User: The target is a thioredoxin reductase from Clostridiaceae, possibly just one domain of it, and the binder is a 65-residue minibinder. Where do they meet?

Target sequence: MRGRGISYCATCDADFFTDLDVAVVGGGDSAITEAIYLTKFAESVTVIHRRDALRATKSLQDRAFHNPKIKFIWNSIVEEAVGDEILEGLLIKNKITGETRNLKVDGCFVFVGYEPISQLFQGKVTMDEKGYIVTDEDMRTNISGVFAAGDIRKKSLRQVVTAAADGAIAATTAEHYLESLK

Starting binder: QYRTEKDGDTWTIESKSGKSMTVIKEKYYANVYDSDGNKILTFYSDKSDESTRRRAEETFDELIN

The predicted pose of the binder on its target:
């Protein structure tokens, strides 16, 4: 195993640290902005969206579609986080066909605000009694490698400004987490 | 183990079991559709037919697993 969060050693593990794979859940400006940002730290970024078109601005969409590290899985939701205390992958369900598949990822970043929460992360990610994802102040869930930001998480105020603040914090946390895996 | 046919910017891939998908190349990405016409995946695709074909076939293998 590469040094988990330890500084890169060029003579030791160079070839082992190149293949971090991450998922971003969502299709709005925050999700696409984060997906583009994460390509700085990950080998691949998979955007998982419950419809077949993004809600993000055309400018953001064009940037994401031109990025060789980004691919998109449409009409799908994350049904389950696979792994124990540390994320290993996702069980992804196509909402149209009902088919599921496993996606191996090292990080999962959730930026949705109005998906029915009962269909997400059943049984592993801690949620409150209303189905909102519980995070700490840095957007970390109870599973290492799974982060949630914006209106989907438990918080006292759900507005555009607080979702934007969550996203900024999540981006910083994501950078530190992914660097710790290299 | 599967048959891949190309017509212009469109690839059709079919397994022996009868599952199929269609990949349509745009300028710098390709869209993947199931046999019912639902868009299921989009990936970056450069100008190379060989690179697009390889990614399309890899995508099909993942989908029929």
């Amino acid at each position: 195993m590469r040094g988990r969060g330890i500084s890169y050693c060029a003579t030791c593990d160079a070839d082992f640290f190149t293949d971090l794979d991450v998922a971003v859940v969502g299709g709005g400006d925050s999700a696409i902005t984060e997906a583009i940002y994460l390509t700085k730290f990950a080998e691949s970024v998979t955007v998982i969206h419950r419809r077949d078109a993004l809600r993000a601005t055309k400018s953001l969409q064009d940037r994401a579609f031109h990025n060789p590290k980004i691919k998109f899985i449409w009409n799908s939701i994350v049904e389950e986080a696979v792994g124990d205390e540390i994320l290993e992958g996702l069980l992804i369900k196509n909402k149209i066909t009902g088919e599921t598949r496993n996606l191996k990822v090292d990080g999962c970043f959730v930026f949705v605000g109005y998906e029915p929460i009962s269909q997400l992360f059943q049984g592993k990610v801690t949620m409150d009694e209303k189905g909102y994802i519980v995070t700490d102040e840095d957007m970390r869930t109870n599973i290492s490698g799974v982060f949630a930001a914006g209106d989907i998480r438990k918080k006292s105020l759900r507005q555009v400004v607080t979702a934007a603040a969550d996203g900024a914090i999540a981006a910083t946390t994501a950078e530190h987490y992914l660097e710790s895996l290299k | 183990q599967y048959r891949t046919e190309k017509d212009g910017d469109t690839w059709t891939i079919e397994s022996k079991s009868g599952k199929s998908m269609t990949v349509i190349k745009e300028k710098y990405y390709a869209n993947v559709y199931d046999s019912d016409g639902n868009k299921i995946l989009t990936f970056y695709s450069d100008k190379s037919d060989e690179s697009t074909r390889r990614r399309a076939e890899e995508t099909f293998d993942e989908l029929i697993n």

Expert: The site centres on the target strand running from I70 to W74, with F65 and H66 on a neighbouring helix. The binder's fifth strand pairs with that strand through backbone hydrogen bonds, from binder I40 to target W74 and from binder T42 to target F72. Binder Y28 and Y29 rest against the helix, while N38, K39 and Y44 reach nearby target loops. Every structure and binding effect described here is a computational prediction, not a measurement.

User: What does N38W do, in the binder loop before the fifth strand?

Expert: It is predicted to weaken binding, so the starting sequence remains the working design. Asparagine already lies against target I96, and the much larger tryptophan finds no other partner. Elsewhere, binder R55 gains a hydrogen bond to the backbone of target P68. These contacts don't explain the decline.

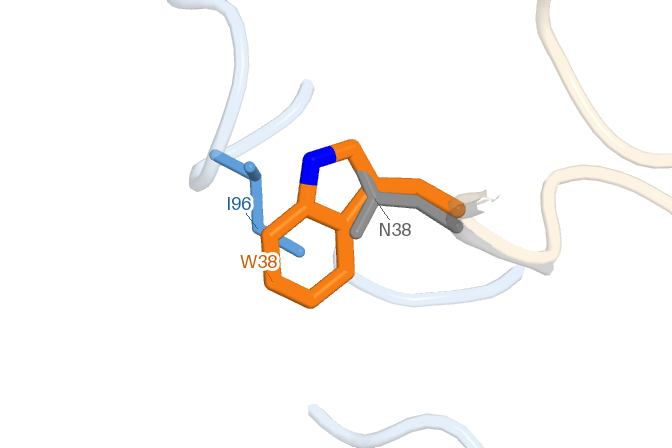
Binder mutation N38W beside target I96, with the old side chain in gray, the new one in orange and the target in blue. These views use one predicted model apiece and draw its polar contacts as dashes; some don't hold up in repeat predictions, and the text doesn't count them.

User: And Y44A, on the fifth strand itself?

Expert: This mutation is predicted to be strongly deleterious and is dropped. The tyrosine lies across target H66, N67 and P68, where the helix gives way to a loop. Alanine only grazes those residues, along with F65 and I70. A methyl group is probably too small to cover the surface that the ring buries.

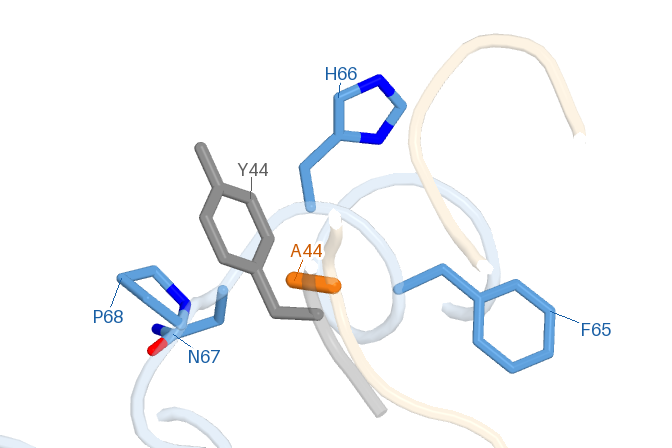
Y44A with target F65, H66, N67 and P68.

User: What about reversing a charge on the binder's helix with E62R?

Expert: That variant is inferior by the score, and the glutamate stays. Binder E62 sits at the fringe of target K71 and R101, both positively charged. Arginine puts another positive charge close to K71, so repulsion is a likely cause.

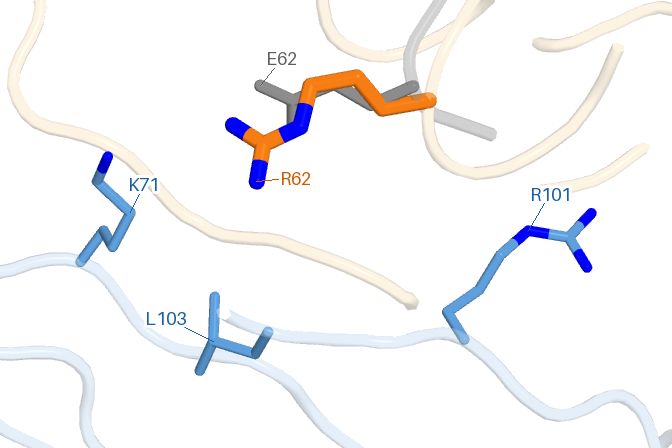
E62R with target K71, R101 and L103.

User: How does K19R fare, on the binder's third strand?

Expert: It is predicted to be neutral and is not carried forward. The lysine has no consistent contact with the target, whereas arginine forms a salt bridge with target E99. Such a pairing may do little more than repay the cost of displacing water and ordering flexible side chains.

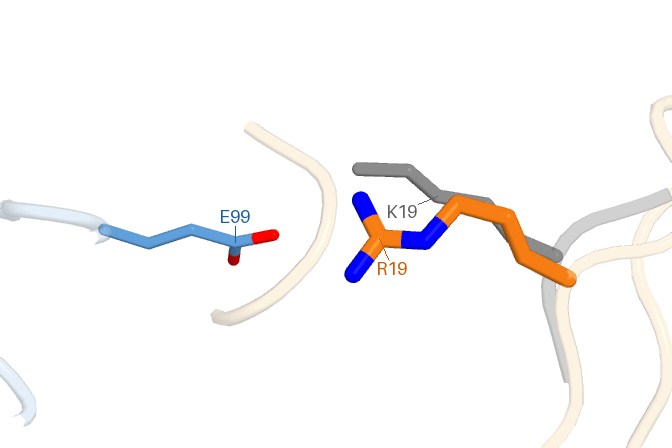
K19R with target E99.

User: Suppose Y28S, in a binder loop, is combined with T42F on the fifth strand.

Expert: Together they are predicted to weaken binding greatly, and neither is kept. In the working design, Y28 leans on target F65 and H66. Binder T42 nestles among target F65, F72 and W74, and hydrogen bonds to W74 in addition to its backbone pairing with F72. The variant cannot be placed reliably on the target, so its contacts are unknown. Losing a ring at 28, adding bulk at 42, or both could be responsible.

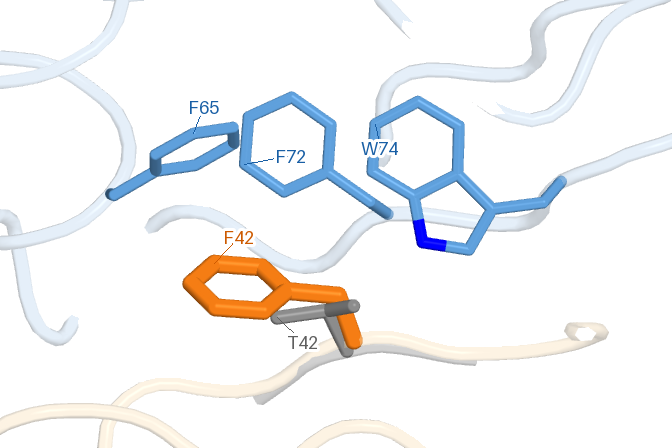
T42F with target F65, F72 and W74.

User: What happens with T42M alone?

Expert: It is far inferior by the score, so threonine stays. Again, no dependable binding arrangement emerges. Threonine is short and beta-branched, which suits a strand, and it carries a hydroxyl. Methionine and phenylalanine are both larger and lack that hydroxyl, which suggests that this aromatic patch of the target prefers a compact partner able to hydrogen bond.

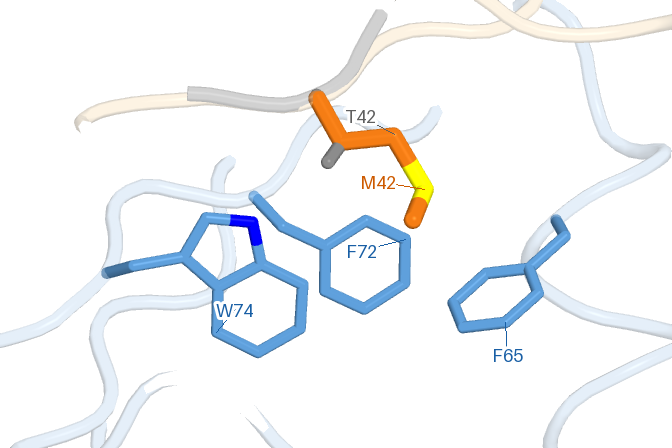
T42M with target F65, F72 and W74.

User: Back at binder position 44, what does Y44V do?

Expert: Valine is predicted to be highly deleterious and is discarded. The binder's placement becomes too uncertain to read new contacts from it. Although valine favors strands, it presumably shares alanine's inability to span target H66, N67 and P68 as tyrosine does.

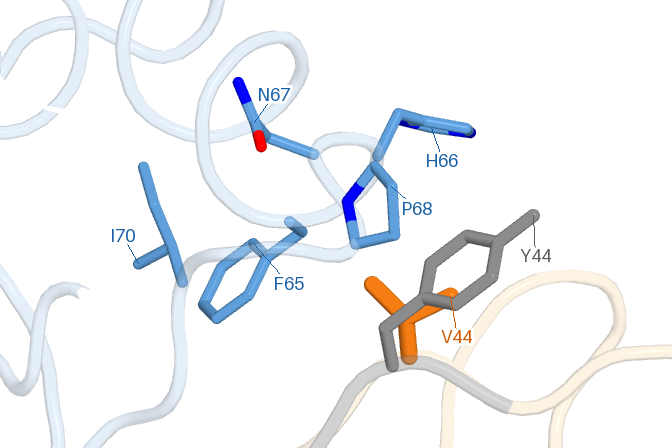
Y44V with target F65, H66, N67, P68 and I70.

User: How about L63F, on the binder's helix?

Expert: L63F is predicted to strengthen binding and enters the working design. Leucine only brushes target R101, while phenylalanine settles against both I73 and R101. Binder L41 also gains contact with target F72. The broader ring plausibly bridges a gap between the binder's helix and the target's strands, and both isoleucine and the long arginine side chain offer surfaces suited to an aromatic group.

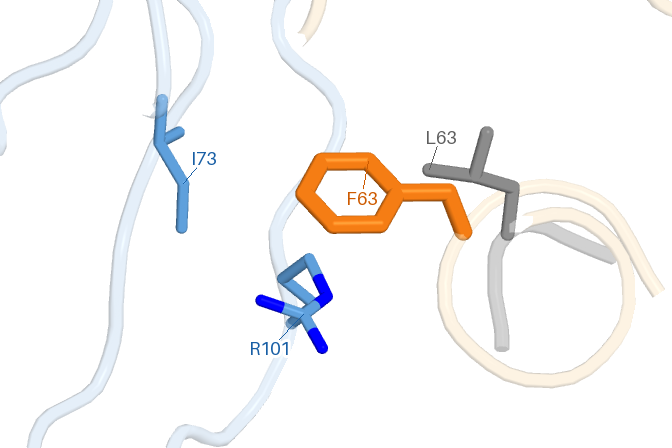
L63F with target I73 and R101.

User: With F63 in place, what does E62F do next door?

Expert: It is predicted to be beneficial, so the working design now carries E62F and L63F. With F63 beside it, the glutamate forms salt bridges with target K71 and R101. Phenylalanine gives these up, lies along target R101, N102 and L103, and makes a backbone hydrogen bond to R101. Binder L41 picks up target I73, although F63 no longer nestles against R101. Burying this stretch of target strand appears to be worth more than pairing with the nearby charges.

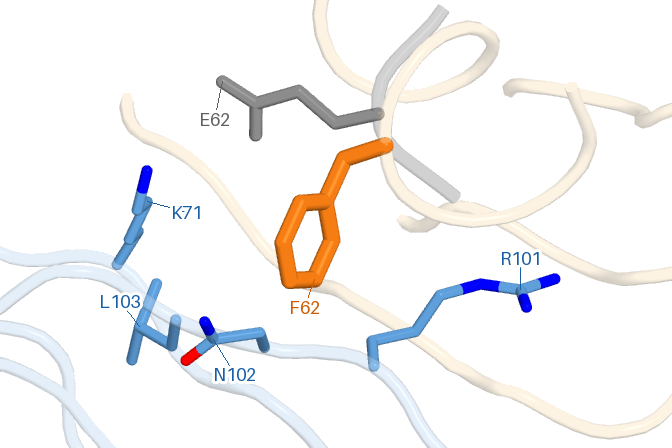
E62F with target K71, R101, N102 and L103.

User: What is the effect of Y28L in the binder loop?

Expert: The prediction is neutral, and the working design keeps its tyrosine. At this stage Y28 touches target F65 and H66 and hydrogen bonds to target D62. Leucine retains only H66, and binder L41 loses its contact with target I73. The tyrosine's additional interactions therefore seem to contribute little.

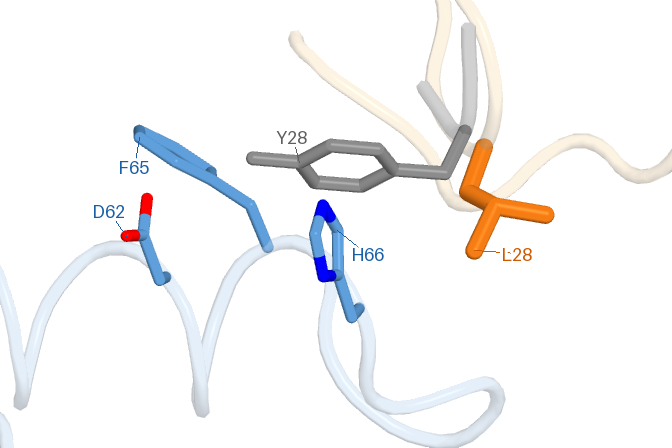
Y28L with target D62, F65 and H66.

User: And F43L, on the binder's fifth strand?

Expert: This one is predicted to weaken binding sharply and is left out. Either side chain makes only glancing contact with target K71, so the direct contacts don't account for it. The losses are elsewhere: binder Y28 parts from target D62 and F65, and binder L41 from target I73. Yet Y28L loses those same contacts with no clear penalty. F43 may instead support the binder's own fold, though that is only an inference.

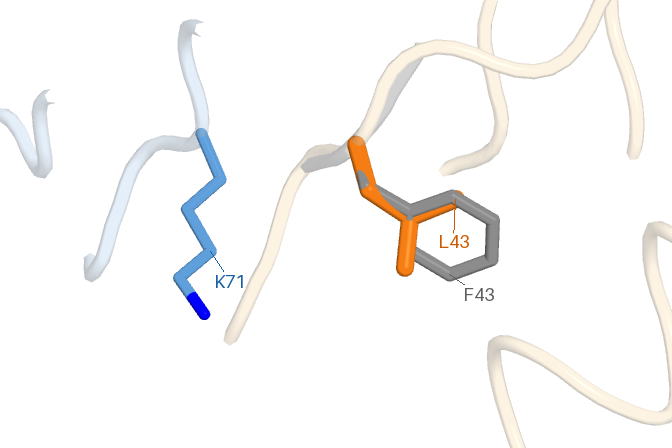
F43L with target K71.

User: What if the binder's helix takes F62V?

Expert: By the score, the variant is inferior, so F62 remains. Where phenylalanine covers target R101, N102 and L103, valine hardly reaches R101 and lacks the backbone hydrogen bond. Binder L41 also loses target I73. Being hydrophobic is apparently not enough here. Reach probably matters, and valine's poor fit to helices may add to the cost.

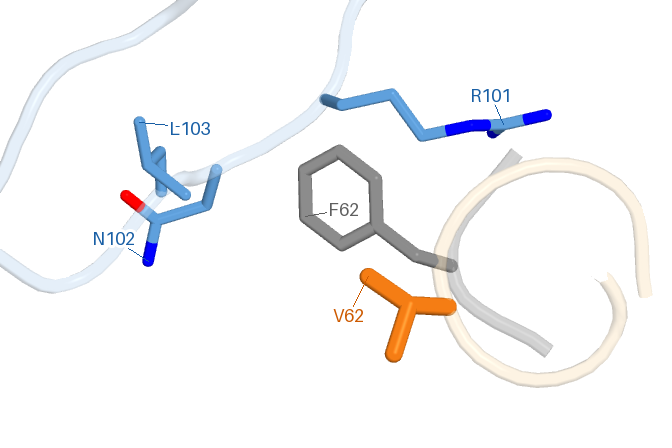
F62V with target R101, N102 and L103.

User: How do I40F and L41F do together, on the fifth strand?

Expert: The pair is superior by the score, and both join the working design. Their partners are unchanged: binder position 40 keeps its backbone pairing with target W74, and position 41 still lies against target K71, F72 and I73. Binder Y28 loses its hydrogen bond to target D62 and its contact with F65. A ring at 41 might fill the same space more fully, or a ring at 40 might steady the binder's strand, but no variant separates the two mutations.

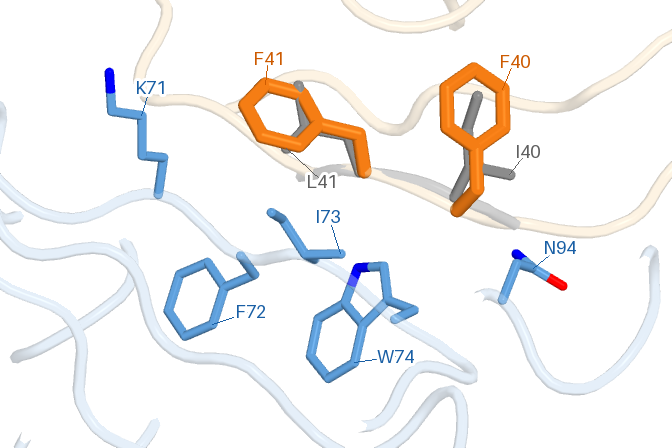
I40F and L41F with target K71, F72, I73, W74 and N94.

User: What about N38L with K39Y, in the loop just before them?

Expert: That combination is predicted to be severely deleterious, and the working design is unchanged. Binder N38 normally touches target I96. Binder K39 lies along target D52 and W74, hydrogen bonds to the backbone of D52, and uses its own backbone to bond with target N75. The variant has no trustworthy position on the target, so it is unclear which interactions survive or which mutation is to blame.

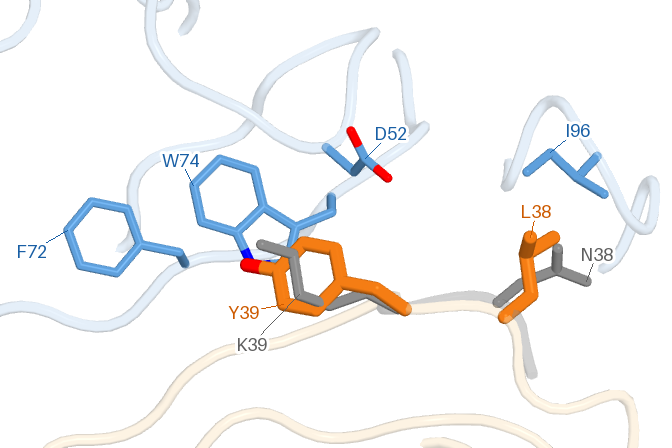
N38L and K39Y, with the variant overlaid on the working design's pose, beside target D52, F72, W74 and I96.

User: And K39F by itself?

Expert: Binding is predicted to weaken greatly, so lysine is retained. Phenylalanine still contacts target D52 and W74 and keeps the backbone bond to N75. However, the hydrogen bond to the D52 backbone disappears, and binder N38 comes away from target I96. Lysine probably suits this spot because its hydrocarbon stem can lie along the tryptophan while its amine reaches a backbone carbonyl. A phenyl ring can do only the first job.

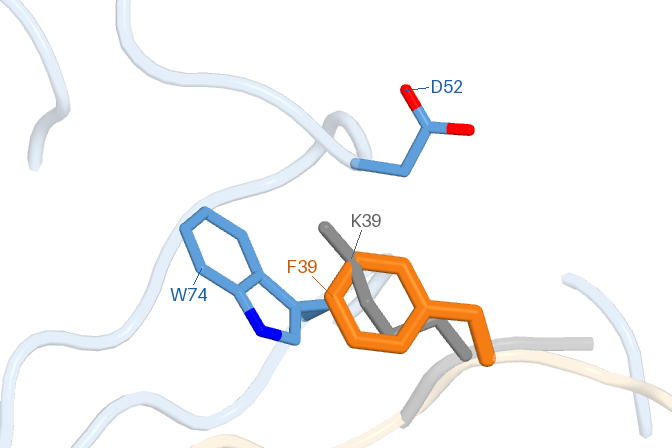
K39F with target D52 and W74.

User: Which design comes out best overall?

Expert: The one carrying I40F, L41F, E62F and L63F. It is far superior to the starting binder by the score, and its interface is predicted with confidence.

Final binder: QYRTEKDGDTWTIESKSGKSMTVIKEKYYANVYDSDGNKFFTFYSDKSDESTRRRAEETFDFFIN

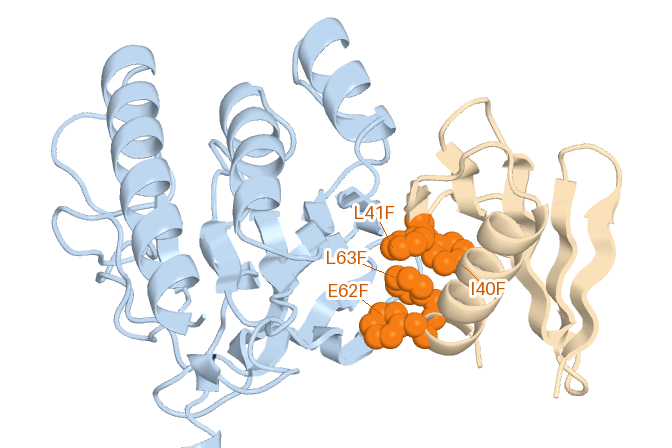
The whole final complex, with the target in pale blue, the binder in pale orange and the side chains of I40F, L41F, E62F and L63F as orange spheres.

User: So what does this target want from a binder?

Expert: The predictions favor a binder strand that pairs through positions 40 and 42 with the backbone of target W74 and F72. Around that pairing, they favor lysine at 39 to reach the target's D52 backbone, a compact threonine at 42 amid the target's aromatics, and a large ring such as tyrosine at 44 over target H66 to P68. Phenylalanine is preferred to leucine at 43 despite little direct contact, and phenylalanines at 40 and 41 are favored as a pair. On the binder's helix, aromatic rings at 62 and 63 extend the interface over target I73 and R101 to L103.

Binder position 28 tolerates leucine, and an added salt bridge from position 19 brings no clear predicted gain. The predictions argue against small side chains at 44, bulky ones at 42, aromatic replacements at 38 or 39, and either valine or a positive charge at 62.